Side-chain replacements in a minibinder against Pseudoxanthomonas DsbD

The site on the thiol:disulfide interchange protein DsbD from Pseudoxanthomonas poses a mixed chemical problem. Its strands and loops place aromatic rings, leucines and cysteines among arginines and carboxylates, so a binder has to cover nonpolar surface while accommodating charges of both signs. The design examined here is a 63-residue minibinder. All structures are computed, and every statement about binding rests on a prediction rather than a measurement.

Target sequence: MMWHWKQAVAGLLLGALALATPALAQEEVDLDWQWRAEPVAGAPGEVELVATAPIRQGWIVYASGFDAGDFGPRPAKLVVEAGGEPLQPLRSEGAQSRSDRNFAGEYSYTYFAGQATFRQRVRLDAGARQVRGTLAGQSCREASGLCTLFNAPFAVVP

Starting binder sequence: MKKPEYAFFDAKDKNGNEVAIMIPAYDENGKELTAEEVKERLRKKLDSGEFDDVKEEMLKKLQ

This is the structural model for those sequences.
Amino acid sequence: MMWHWKQAVAGLLLGALALATPALAQEEVDLDWQWRAEPVAGAPGEVELVATAPIRQGWIVYASGFDAGDFGPRPAKLVVEAGGEPLQPLRSEGAQSRSDRNFAGEYSYTYFAGQATFRQRVRLDAGARQVRGTLAGQSCREASGLCTLFNAPFAVVP
Amino acid sequence: MKKPEYAFFDAKDKNGNEVAIMIPAYDENGKELTAEEVKERLRKKLDSGEFDDVKEEMLKKLQ
Repeated sequence: MMWHWKQAVAGLLLGALALATPALAQEEVDLDWQWRAEPVAGAPGEVELVATAPIRQGWIVYASGFDAGDFGPRPAKLVVEAGGEPLQPLRSEGAQSRSDRNFAGEYSYTYFAGQATFRQRVRLDAGARQVRGTLAGQSCREASGLCTLFNAPFAVVP
Repeated sequence: MKKPEYAFFDAKDKNGNEVAIMIPAYDENGKELTAEEVKERLRKKLDSGEFDDVKEEMLKKLQ
């Protein structure tokens, strides 16, 4: 029960700390999301939220509205947290289709290259000054298979 | 040439956000991973403390 035994444990913990912090953020995937609200013709209480982001060469962003099964990619999701009520599912403009394979079989999905464009129709709350929420999804570096996650908060003035 | 492909597992990150854990479908030699190899790699990811538990239904389907 020596001081030496206690010090050896502390030394191992220091080594583990050095490995934990910067390696977990292997590649930054901060997409530069630009947001706007477009009026909906014939529906003055509604807007369409439009999110766009350029995508770095060699990367993709998974789109929305696909079902790739239990072990395939999940679609991007948009949650409206305040200022309005989502109408219709999140839409992806200009996404490409692909099918891939893993241990569980073939799966299909849609994705963006070059630029991502998501659209969400919203019925505004009375007097709302903004619509707030989160766009969640994932992006992948195609050549390396490095995939990372994003959760992009938004606040859009209608 | 074979493109990178993945198996995806629903999880939550440390902040409680829904996320996906992605396991390569192929090893570095281009051999397709078996379900057991995928399960082992997933377990290592969970042991890192980076994520909360994978949904139990997902684990059952790996069996």

In the starting model, the binder's first strand runs past target Phe71, Asn102 and Phe103, its second strand meets target Cys147 and Leu149, and its helices also touch the two phenylalanines. Each trial makes replacements in the binder and is compared with the parent sequence, meaning the best design up to that point.

Trial 1 changes Lys2 to Arg, Pro4 to Glu and Glu5 to Asp, and predicted binding is improved. Asp5 gains a salt bridge with target Arg98 and keeps the hydrogen bond to the backbone of target Arg101, although it remains near the like charge of target Asp100. Glu4 gives up the proline's contacts with target Ala143 and Gly145, and Arg2, like the lysine, has no steady partner. The pose shifts, bringing binder Glu18 into backbone pairing with target Leu149. No single replacement can be credited, and all three enter the parent sequence.

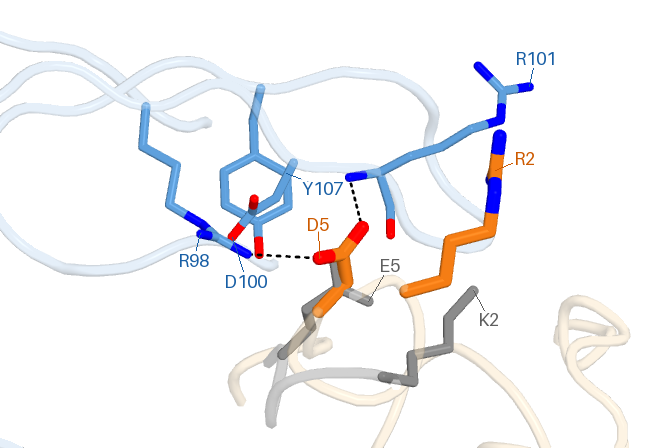
Glu5 to Asp and Lys2 to Arg near target Arg98, Asp100, Arg101 and Tyr107, with old side chains in gray, new ones in orange and target residues in blue. Throughout, dashed lines are the polar contacts of just the one model drawn; the description keeps to bonds found in a majority of the models.

Trial 2, Tyr26 to Phe, gives a better predicted binder. Either ring only grazes target Arg101 from a binder loop, so local contacts do not explain why removing the hydroxyl helps. Elsewhere, binder Arg2 now lies against target Tyr111 and forms a salt bridge with target Glu142, while binder Glu18 loses its backbone pairing. Phe26 is carried forward.

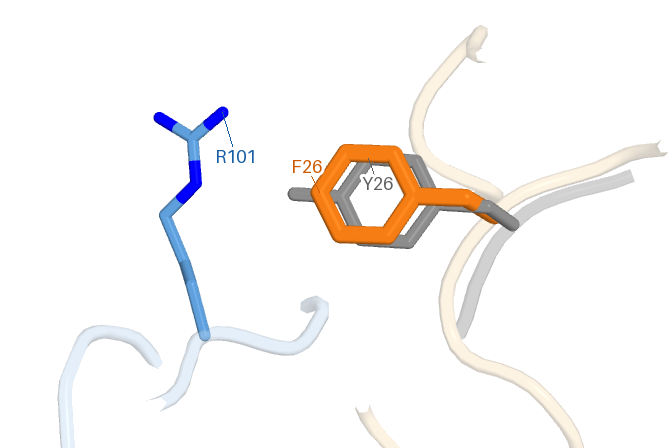
Tyr26 to Phe beside target Arg101.

In trial 3, Val19 to Met, the modelled interaction gets weaker. The valine, on the binder's second strand, rests against target Leu146, whereas the methionine leaves that residue and only brushes target Leu149. Binder Arg2 also loses contacts, including its salt bridge. The longer, more flexible side chain appears to find no good seat in this model, and the parent sequence stands.

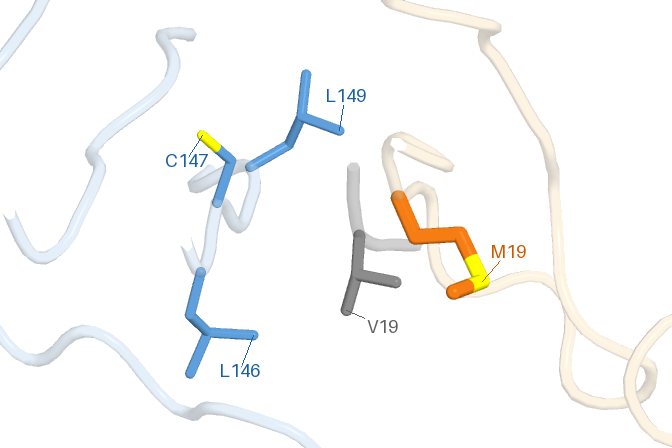
Val19 to Met with target Leu146, Cys147 and Leu149.

Trial 4 combines Val19 to Met, Ala35 to Met and Glu57 to Asp, and predicted binding is greatly improved. This time Met19 lies against target Leu146 and Thr148. Met35, in the first helix, contacts target Phe103 as the alanine did, plausibly covering more of the ring, while position 57 has no steady target contact in either form. Binder Glu18 regains its backbone pairing and adds a salt bridge with target Arg74. Since Met19 alone is disfavored, the gain seems to need one or both of the other replacements. All three are carried forward.

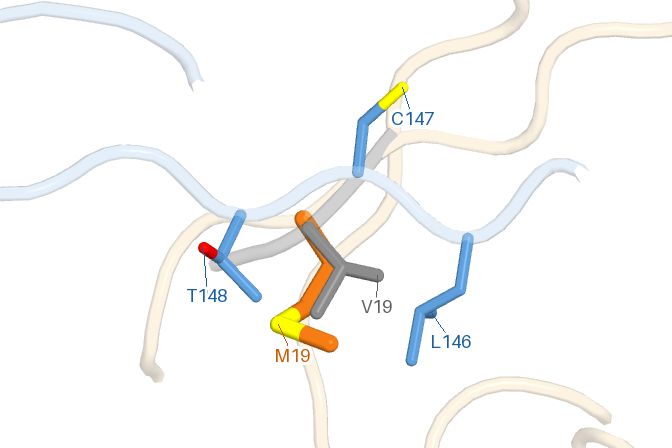
Val19 to Met with target Leu146, Cys147 and Thr148.

Trial 5 makes Glu4 to Pro, Ala11 to Val and Ala20 to Asp, a set strongly disfavored by the calculation. Position 4 is only lightly engaged before and after, and position 11 has no steady target contact. Asp20, on the second strand, keeps the alanine's backbone hydrogen bond with target Cys147 and adds a salt bridge to target Arg74 and a hydrogen bond to target Gln138. Binder Arg2, however, loses its hold on target Ile60, Tyr62 and Arg98. New polar contacts do not guarantee a better prediction, and the set is dropped.

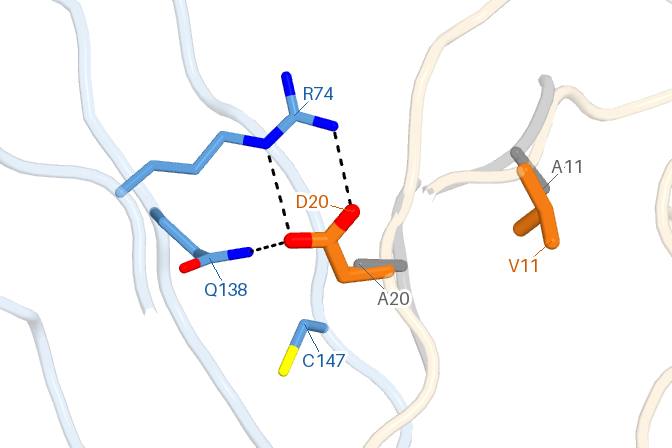
Ala20 to Asp and Ala11 to Val with target Arg74, Gln138 and Cys147.

Trial 6 tests Ala20 to Asp alone, and predicted binding is sharply reduced. The variant cannot be placed reliably on the target. This replacement could therefore account for the loss in trial 5. A likely reason is that the close pairing with target Cys147 suits a methyl group, whereas a carboxylate must shed water there at a cost its polar partners do not repay. Ala20 stays.

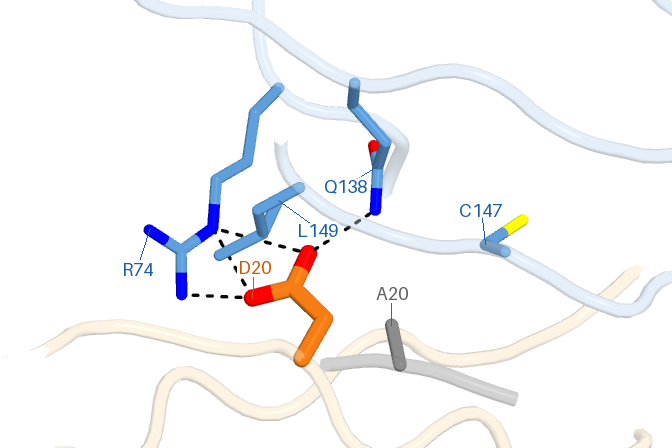
Ala20 to Asp with target Arg74, Gln138, Cys147 and Leu149.

Trial 7, Phe8 to Ser, yields a far poorer predicted binder. In the parent sequence this first-strand ring nestles among target Tyr62, Phe71, Gly72, Pro73 and Cys147, while its backbone pairs with that of Phe71. With serine, no dependable binding arrangement emerges. A small polar side chain presumably leaves this largely nonpolar patch unfilled, and Phe8 is retained.

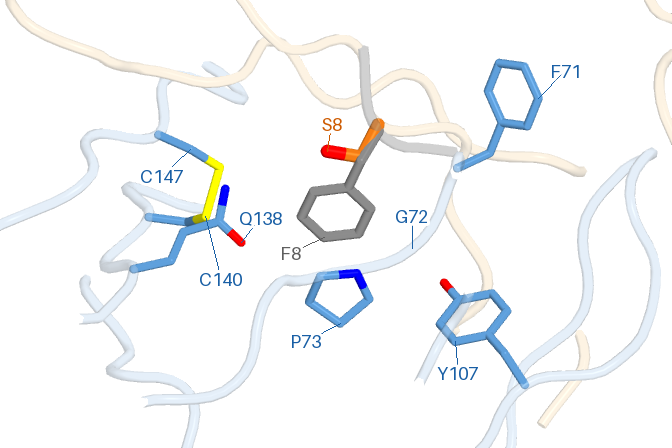
Phe8 to Ser, laid onto the earlier design's pose, with target Phe71, Gly72, Pro73 and Cys147 among the residues drawn.

With Phe26 to Met in trial 8, predicted binding is essentially unchanged. The phenylalanine by now leans on target Arg101, and methionine does the same, which suggests that this contact does not need a ring. The parent sequence is kept.

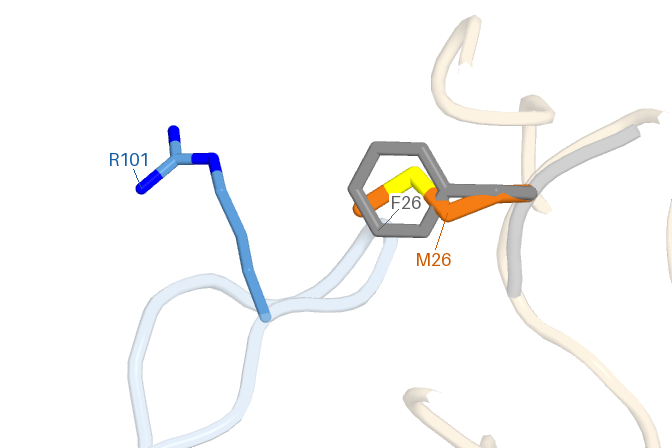
Phe26 to Met beside target Arg101.

Trial 9 introduces Met1 to Gln, Glu18 to Tyr and Ala25 to Lys, and the modelled interaction becomes much weaker. In the parent sequence, Met1 just reaches target Glu142, Glu18 engages target Arg74 and Leu149, and Ala25 sits against target Asn102. The variant's position is too uncertain for new contacts to be read. Tyrosine may be too bulky at the strand pairing, or lysine may crowd Asn102 and repel nearby target Arg101, but the causes cannot be separated. None of the three is kept.

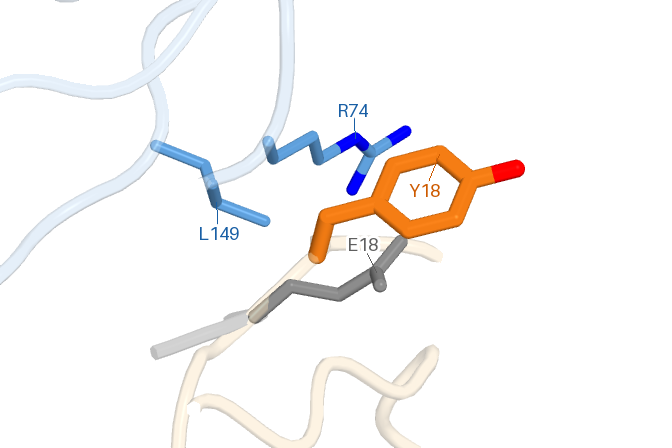
Glu18 to Tyr with target Arg74 and Leu149.

Trial 10, Glu50 to Gln, leaves predicted binding about the same. Both side chains make only glancing contact with target Ser144 from a binder loop, so the charge appears to matter little. The parent sequence keeps Glu50.

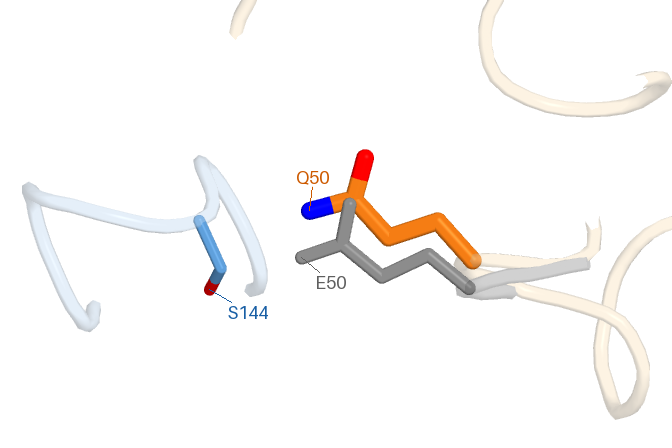
Glu50 to Gln near target Ser144.

In trial 11, Phe26 to Ser, the calculation shows no clear preference. Serine loses the contact with target Arg101 altogether. Taken with trial 8, this implies that the contact contributes little, and it leaves the advantage of phenylalanine over tyrosine in trial 2 without a local explanation. Phe26 remains.

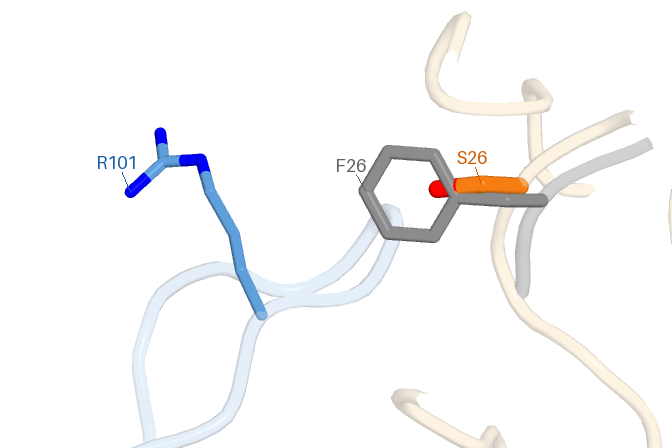
Phe26 to Ser beside target Arg101.

Trial 12 changes Ala7 to Met, and predicted binding falls steeply. The alanine, on the first strand, fits against target Asn102 and Phe103, while the methionine variant has no trustworthy modelled placement. There is probably too little room for a long side chain, which would push the strand away from the target. Ala7 is retained.

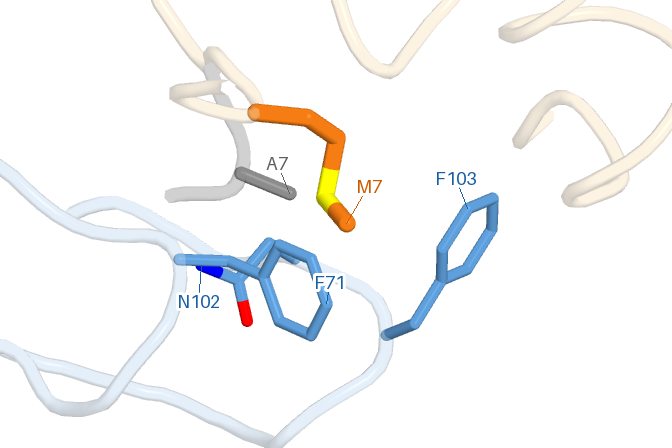
Ala7 to Met with target Phe71, Asn102 and Phe103.

Trial 13 makes Glu4 to Leu, Glu18 to Met and Glu32 to Ile, and the modelled interaction is about as strong as before. Leu4 stays at the fringe of the interface. Met18 loses the salt bridge with target Arg74 but preserves the backbone pairing and side-chain contact with target Leu149. Ile32 trades the salt bridge with target Arg101 and a hydrogen bond to the backbone of target Phe103 for contact with target Asn102. These salt bridges seem dispensable, unless nonpolar contact offsets their loss. The set is not adopted.

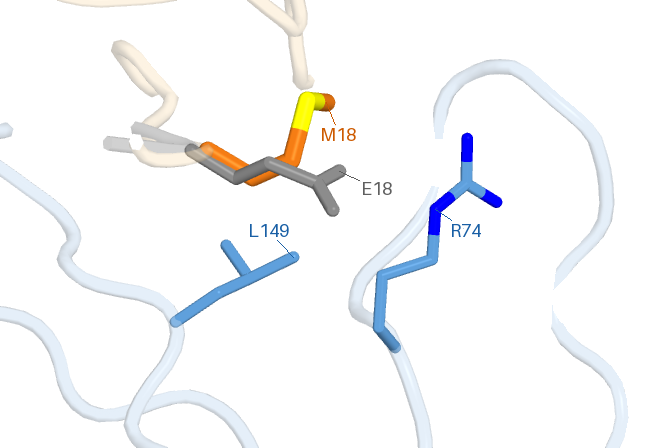
Glu18 to Met with target Arg74 and Leu149.

Trial 14 brings together Phe8 to Tyr, Met19 to Val and Met35 to Glu, giving a much poorer predicted binder. Tyr8 keeps most of the phenylalanine's contacts, adds target Tyr107 and hydrogen-bonds to target Tyr62. Val19 loses target Leu146 and Thr148, and Glu35 sets a charge against the ring of target Phe103. Binder Arg2 also loses several contacts. Making nonpolar contacts smaller or more polar plausibly explains the result, but no replacement is isolated, and the parent sequence stands.

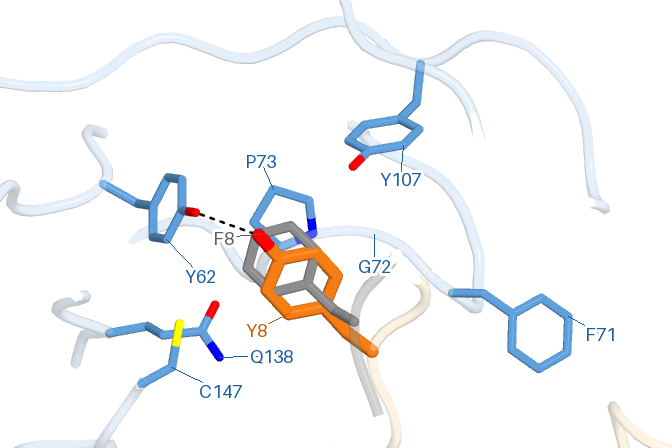
Phe8 to Tyr with target Tyr62, Phe71, Gly72, Pro73 and Tyr107 among the residues drawn.

After Glu4 to Ser in trial 15, predicted binding holds roughly level. Either residue has only marginal contact with target Arg98, Asp100 and Glu142, consistent with a tolerant loop position. Glu4 is kept.

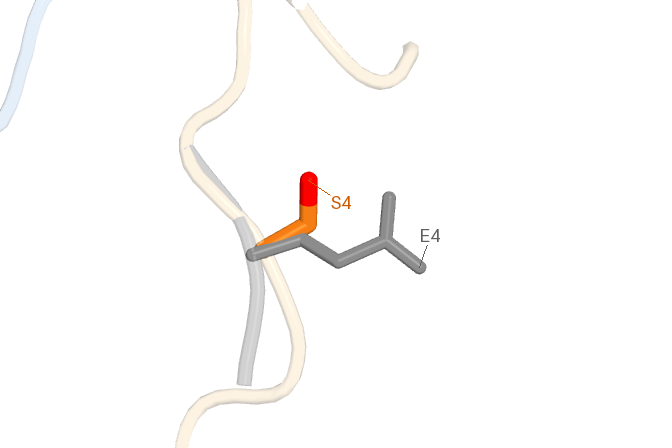
Glu4 to Ser, with no target residue close enough to be drawn.

Trial 16 makes Tyr6 to Phe, Ala7 to Lys and Met22 to Gln, which the calculation heavily disfavors. No reliable complex is obtained. Phe6 lacks the hydroxyl that presumably bonds to target Glu142, and Gln22 puts a polar amide where methionine covers target Cys140, Gly145 and Cys147. Lys7 is a long side chain where methionine was already disfavored, so it might suffice to cause the loss, although this trial cannot show that. The set is discarded.

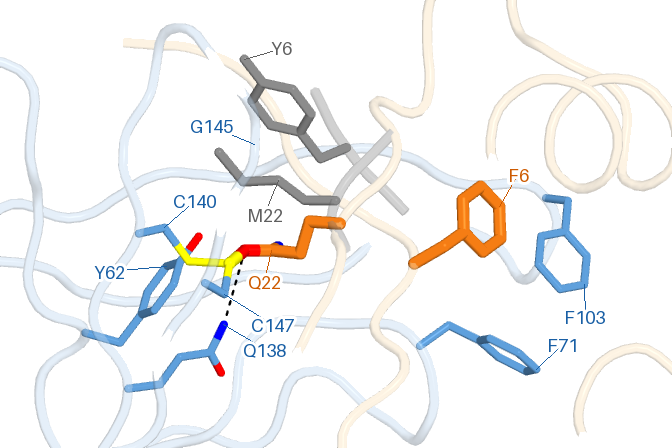
Met22 to Gln and Tyr6 to Phe with target Cys140, Gly145 and Cys147 among the residues drawn.

The best design overall is that of trial 4, a far better predicted binder than the start, with a confidently modelled interface. It carries Lys2 to Arg, Pro4 to Glu, Glu5 to Asp, Val19 to Met, Tyr26 to Phe, Ala35 to Met and Glu57 to Asp.

Final binder sequence: MRKEDYAFFDAKDKNGNEMAIMIPAFDENGKELTMEEVKERLRKKLDSGEFDDVKEDMLKKLQ

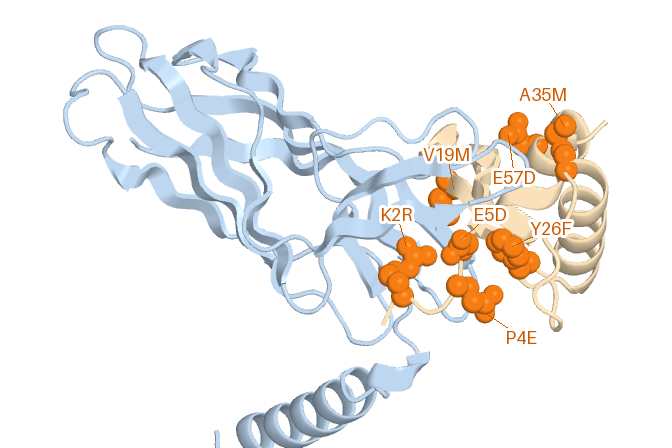
The final complex, with the target in pale blue, the binder in pale orange and side chains that differ from the start as orange spheres.

The predictions favor a binder whose two strands make backbone hydrogen bonds with this target, the first at target Phe71, Asn102 and Tyr107 and the second at target Gly145, Cys147 and Leu149. The clearest side-chain preferences are phenylalanine at binder position 8, filling the patch around target Phe71 and Pro73, and small alanines at positions 7 and 20. Evidence from combined replacements also supports nonpolar methionines at binder position 19 against target Leu146, at 22 over the target cysteines and at 35 against target Phe103, although Met19 is disfavored when introduced alone. Binder Arg2 and Asp5 complement target Glu142 and Arg98 in the best model, but neither is tested singly. Binder positions 4, 26 and 50 tolerate several side chains, and the salt bridges from 18 and 32 appear optional. The calculations argue against a long side chain at 7, a small polar one at 8 and a carboxylate at 20, even where it can form a salt bridge.